# Nanobody substitutions against a bacterial UPF0033 domain

A loop proline was the landmark of this site on a bacterial UPF0033 domain-containing protein. A strand led into it, and a helix lay alongside. All structures and binding effects described here came from computation, not measurement.

Target: MSEEIKVDKVMDLKGLPCPMPILKVTKGIKEVEIGQVIEVWSTDPGSINDFPSWARTRGHEILKIDPNGTVTKFYIKRLV

Starting nanobody: EVQLVESGGGLVQAGGSLRLSCVASGITFSNYLHAWYRQPPGNERDWVATITSHVEVYADSVKGRFTVSRDNAKNTLYLQMNSLEPEDTATYYCWDGRTRIWGQGTLVTVSS

In silico complex, binder last:
Amino acid sequence: MSEEIKVDKVMDLKGLPCPMPILKVTKGIKEVEIGQVIEVWSTDPGSINDFPSWARTRGHEILKIDPNGTVTKFYIKRLV
Amino acid sequence: EVQLVESGGGLVQAGGSLRLSCVASGITFSNYLHAWYRQPPGNERDWVATITSHVEVYADSVKGRFTVSRDNAKNTLYLQMNSLEPEDTATYYCWDGRTRIWGQGTLVTVSS
């Protein structure tokens, strides 16, 4: 079952330590339209909890967390 | 030696249920990140679900039917699969985010 998420913006945040990933996604999510999706690449262990918490607080949705590979990829849908 | 061993696969009729287990040895599961993937025959490995200390996220095709969980005391990751469909037929693999290793896989076959 291959499901392809349409991604509207890719954000490469490899190597950035806390709090930089959160600051970057806060700006980046505003660069897509409501209903659109950003794909975020992170190597920061804190992102595993921070991005879901951030999305919940800001009213966005995590569609997918794919940890396979050298980075973890978060797929975040802008809802507001 | 670090190993992940999946079990619980088998042949089941459509509409049935299975519970997969992934037991870790040589490491202790942590609060970090673990995932289930599956590889249908002749296809690439697809993401199924991810569990962290705070959230569980699922592929759309399995939402409402599959549940990922973890029992750190038993060093075991679980995937409860309900309302199985023939399209769920695949080899299921667990994945550990700390060591970045795969299990050997357990075959699930769903007959119509």

Numbering is sequential along each chain, making that proline target P67. Residues belong to the binder unless marked as the target's. The starting nanobody served as the first lead.

## Y32->R/L33->F

In CDR1, Y32 packed against target P45 and I48, and L33 against target I48 and P67. The predicted interface was worse than the current lead's. No reliable pose emerged; added charge or bulk may have disturbed this nonpolar patch.

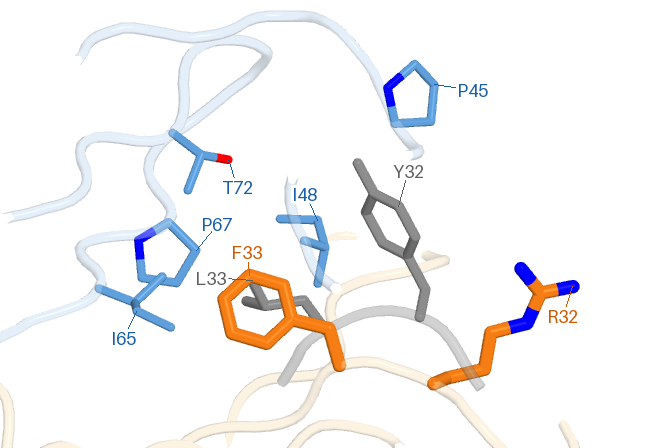
Y32->R/L33->F near target P45, I48 and P67, with old side chains gray, new ones orange and target residues blue. Only one of the repeated predictions is pictured each time, with dashes for its possible hydrogen bonds; some don't hold up in repeat predictions, and the text doesn't count them.

## F29->L/W95->L

F29 in CDR1 had no stable contact, while W95 in CDR3 rested on target P67. The pair was expected to improve binding greatly and became the current lead. L29 stayed uninvolved, L95 kept the proline contact, and R100 gained a hydrogen bond to target T72. A smaller residue at 95 may have let CDR3 settle, though neither substitution was tested alone.

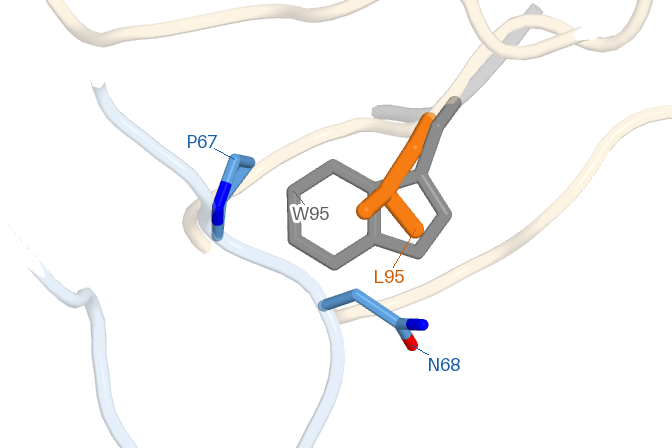
W95->L beside target P67 and N68.

## Y32->G/R100->I

Y32 covered target P45 and I48; R100 in CDR3 hydrogen-bonded to target T72 and the backbone of target P67 and G69. This variant sharply reduced predicted binding. G32 lost its packing and I100 only grazed the loop, although L33 reached target I65. Both losses probably mattered: glycine offers no side chain, and isoleucine's cannot donate hydrogen bonds.

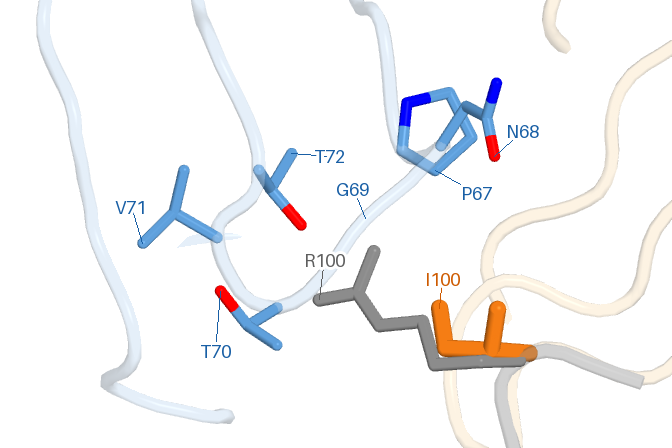
R100->I beside the target segment from P67 to T72.

## T50->E/S53->K

In CDR2, T50 packed on target I65 and hydrogen-bonded to its backbone, while S53 bonded to target N49. These substitutions yielded a much looser binder in the model, with no dependable pose. Long, charged side chains may not have fitted where short hydroxyl-bearing ones had.

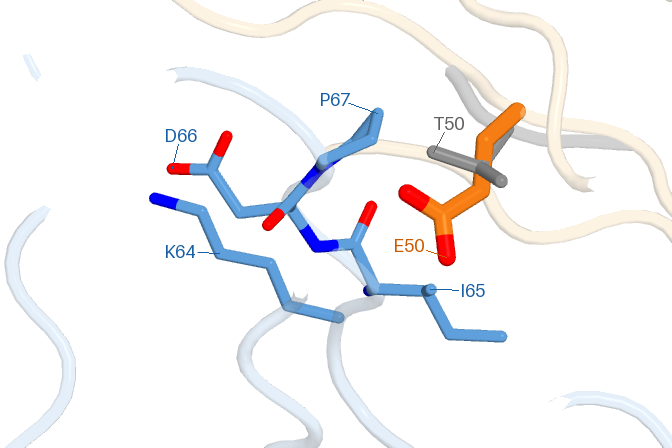
T50->E laid onto the lead's pose, near target K64, I65 and P67.

## L33->N/G97->F

L33 bridged target I48 and P67, and G97 in CDR3 brushed that proline. The predicted grip loosened greatly. F97 reached target I48, I65 and P67, but N33 kept only target I48, and V57 lost target I65. The new ring apparently could not offset a polar residue in this patch, or itself crowded the fit.

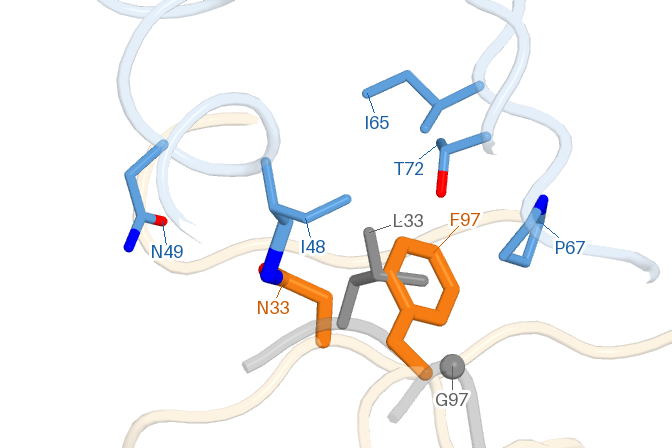
L33->N/G97->F near target I48, I65 and P67.

## V55->F/L95->W

V55 in CDR2 lay against target P52, and L95 against target P67. The computed interface was far worse than the current lead's, and no pose was trustworthy. Tryptophan at 95 had allowed a pose in the starting nanobody, so crowding by F55 was a plausible contributor.

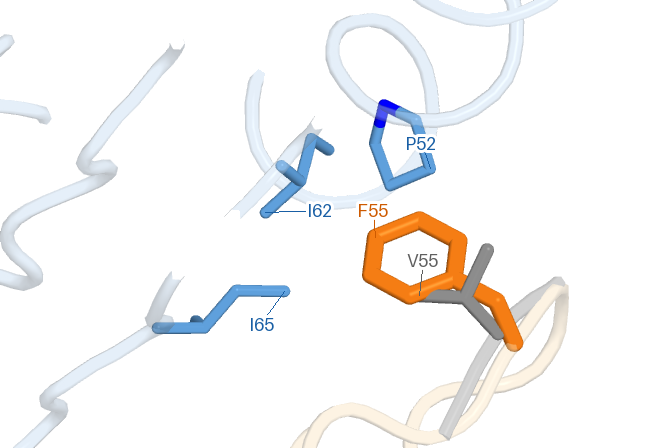
V55->F laid onto the lead's pose, near target P52, I62 and I65.

## T50->S

T50 met target I65 through packing and a backbone hydrogen bond. Serine was expected to improve binding, and this variant became the current lead. S50 kept both interactions, L33 added target I65, and R100 gained a bond to the backbone of target V71. Dropping a methyl while keeping the hydroxyl probably allowed closer seating.

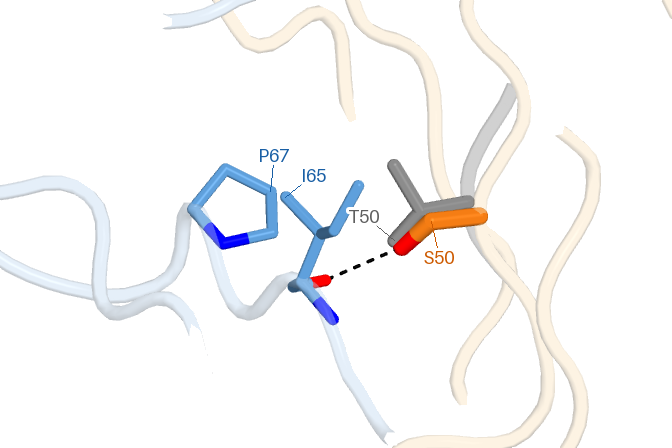
T50->S beside target I65 and P67.

## A35->G/G97->P

A35 in CDR1 packed on target P67, which G97 only brushed. The pair reduced predicted binding. The pose shifted: G35 lost contact, P97 grazed target T72, and L33 left the proline. Framework Y37 traded hydrogen bonds to target D66 and N68 for one to the backbone of target I65. Losing alanine's methyl or stiffening CDR3 could each have unseated the target loop.

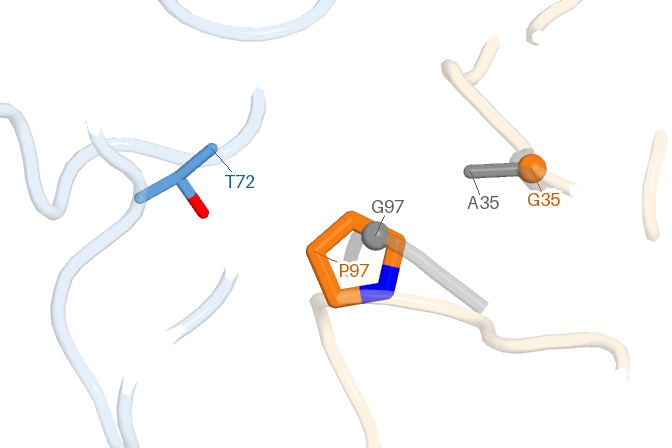
A35->G/G97->P with target T72, the earlier binder laid onto the variant's pose.

## S50->P/Y58->R

S50 bonded to the backbone of target I65; Y58 in CDR2 scarcely reached target L63. These substitutions yielded a far looser predicted binder without a credible pose. Proline lacks the hydroxyl and can distort a strand, making it the likelier cause.

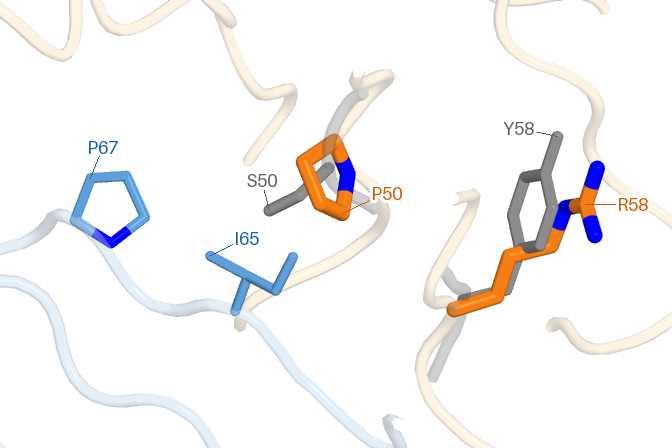
S50->P/Y58->R laid onto the lead's pose, near target I65 and P67.

## S50->Y/A59->L

S50 sat against target I65, and A59 in CDR2 skimmed target E3. The modelled grip loosened drastically, and no pose could be trusted. Tyrosine retained a hydroxyl but probably needed too much room; leucine's share was unresolved.

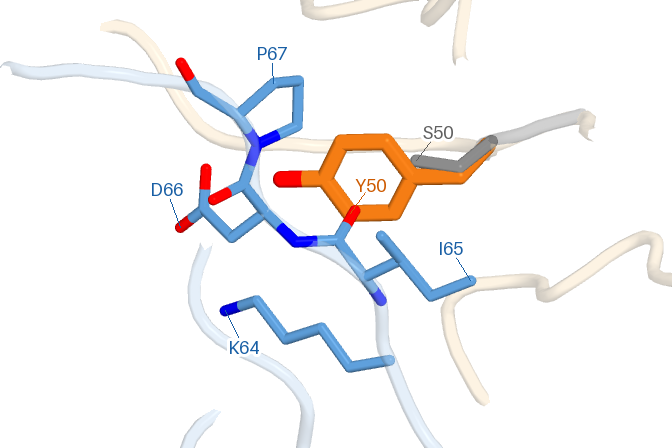
S50->Y laid onto the lead's pose, near target K64, I65 and P67.

## N31->Q/H54->S

N31 in CDR1 grazed target N49, and H54 in CDR2 packed against it. The predicted interface was about equal to that of the current lead, which was retained. Q31 made no lasting contact, and S54 lightly touched target N49 and P52. Neither original side chain appeared essential.

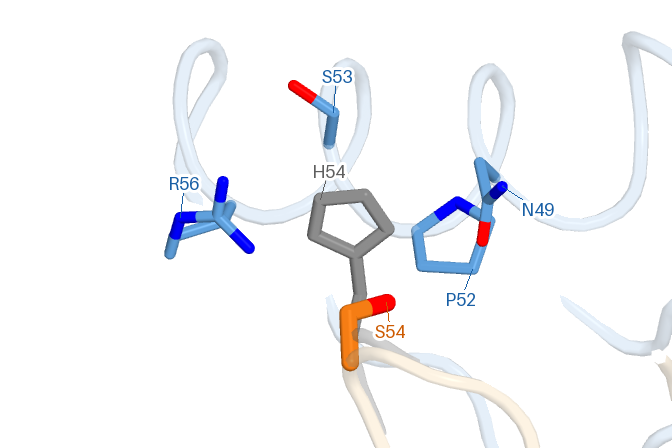
H54->S near target N49, P52 and R56.

## L33->E/S50->Y

L33 packed on target I48, I65 and P67, while S50 bonded to the backbone of target I65. The pair was expected to weaken binding severely. No convincing pose formed. Burying a carboxylate among nonpolar residues would be costly, and tyrosine again may have obstructed the strand.

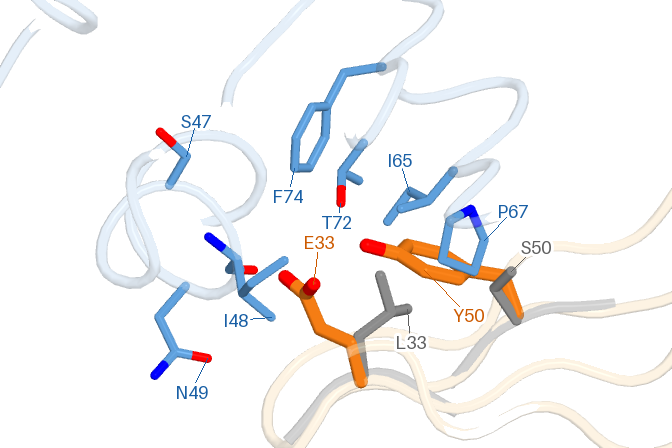
L33->E/S50->Y laid onto the lead's pose, near target I48, I65 and P67.

## L33->F

L33 nestled among target I48, I65 and P67. Phenylalanine alone reduced predicted binding. It kept all three contacts and added target T72, while R100 gained packing on target P67. The contacts did not explain the decline; the rigid ring may simply have fitted less comfortably.

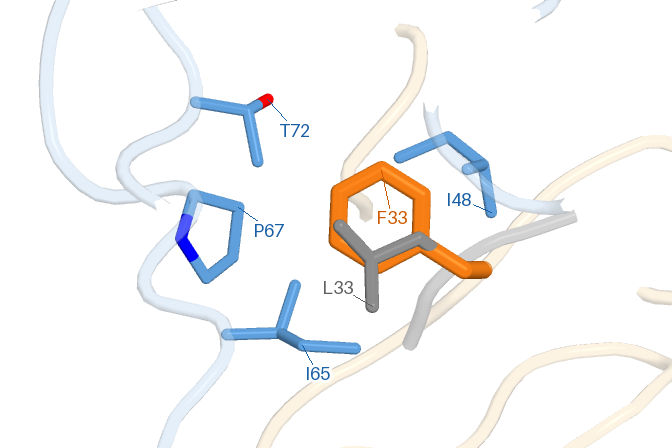
L33->F among target I48, I65, P67 and T72.

## S50->R

S50 packed on target I65 and bonded to its backbone. Arginine yielded a much looser binder in the model, with no reliable pose. This single substitution supported the inference that position 50 had little room for a long, charged side chain.

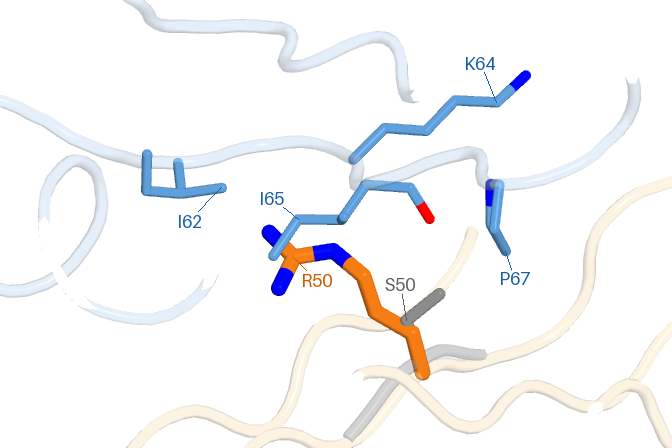
S50->R laid onto the lead's pose, near target I62, K64 and I65.

## H54->L/L95->M

H54 lay against target N49, and L95 against target P67. The predicted grip tightened, making this variant the current lead. Both new residues kept those contacts, Y37 gained packing on target D66, and T52 gained a hydrogen bond to target N49. Flexible methionine may have accommodated the proline better, but its effect was inseparable from that of L54.

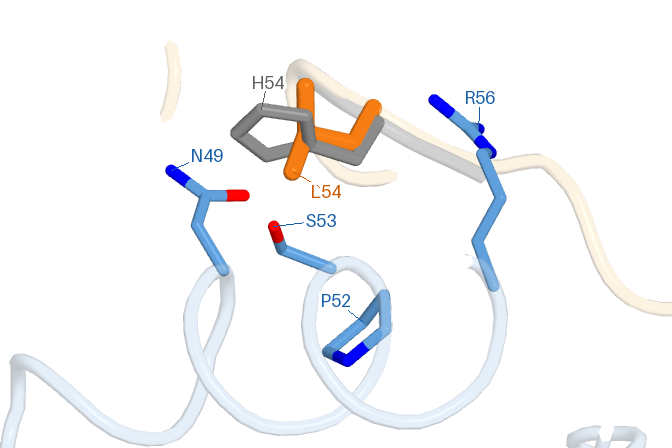
H54->L near target N49, P52 and R56.

## T52->V/M95->L

T52 in CDR2 packed on target I48 and bonded to target N49; M95 rested on target P67. The computed interface was worse than the current lead's. L95 kept the proline and V52 packed on target N49 and P52. However, S53 and L54 lost target N49, and Y37 lost its packing on target D66. Threonine's hydroxyl may have positioned CDR2, though removing methionine could also have contributed.

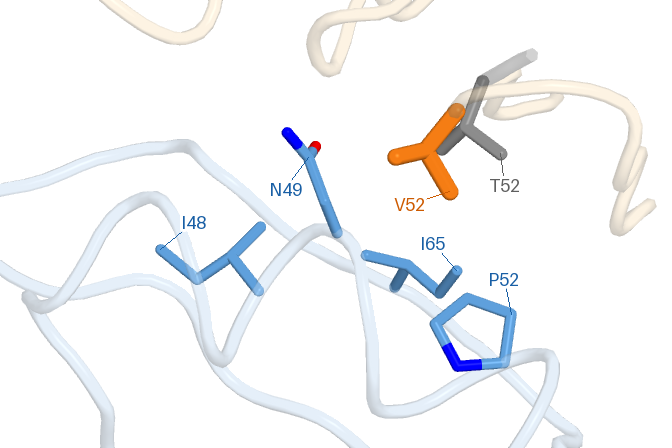
T52->V near target I48, N49 and P52.

## T52->V/R100->H

T52 engaged target I48 and N49. R100 packed on target P67 and bonded to target T72 and the backbone of target P67, G69 and V71. The pair was expected to weaken binding greatly, and no dependable pose remained. V52 had previously permitted a pose, which pointed toward histidine lacking arginine's reach and multiple donors.

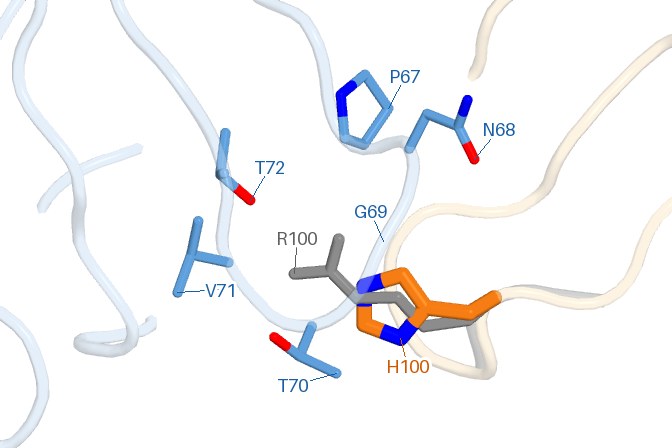
R100->H laid onto the lead's pose, beside the target segment from P67 to T72.

## What the predictions favored at this site

The best design carried F29->L/T50->S/H54->L/W95->M. Its interface was confidently modelled, and its predicted binding was far better than the starting nanobody's.

Final nanobody: EVQLVESGGGLVQAGGSLRLSCVASGITLSNYLHAWYRQPPGNERDWVASITSLVEVYADSVKGRFTVSRDNAKNTLYLQMNSLEPEDTATYYCMDGRTRIWGQGTLVTVSS

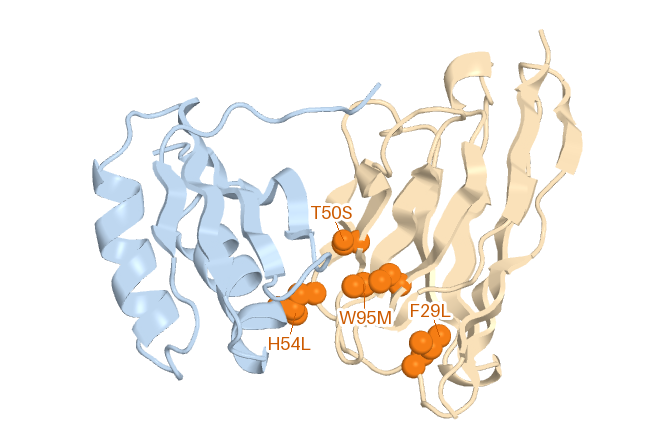
The final complex, with the target pale blue, the binder pale orange and side chains differing from the start as orange spheres.

The predictions favored moderately sized nonpolar side chains around target I48, I65 and P67: leucine at 33, alanine at 35, and methionine or leucine at 95. Y32 covered target P45 and I48, V55 met target P52, and V57 lay along target I62, K64 and I65.

Polar contacts framed that patch. The models preferred a small hydroxyl at 50, serine over threonine, for the backbone of target I65. T52 and S53 bonded to target N49, and arginine at 100 spanned the target loop from P67 to T72. Framework Y37, W47 and W102, never varied, held target K64, I65, D66 and N68. Position 54 appeared more permissive.

The predictions argued most directly against arginine at 50 and phenylalanine at 33. Paired substitutions also cautioned against other large residues or proline at 50, polar residues at 33, bulk at 55, and replacing Y32, T52, G97 or R100. Added contacts alone did not guarantee better predicted binding.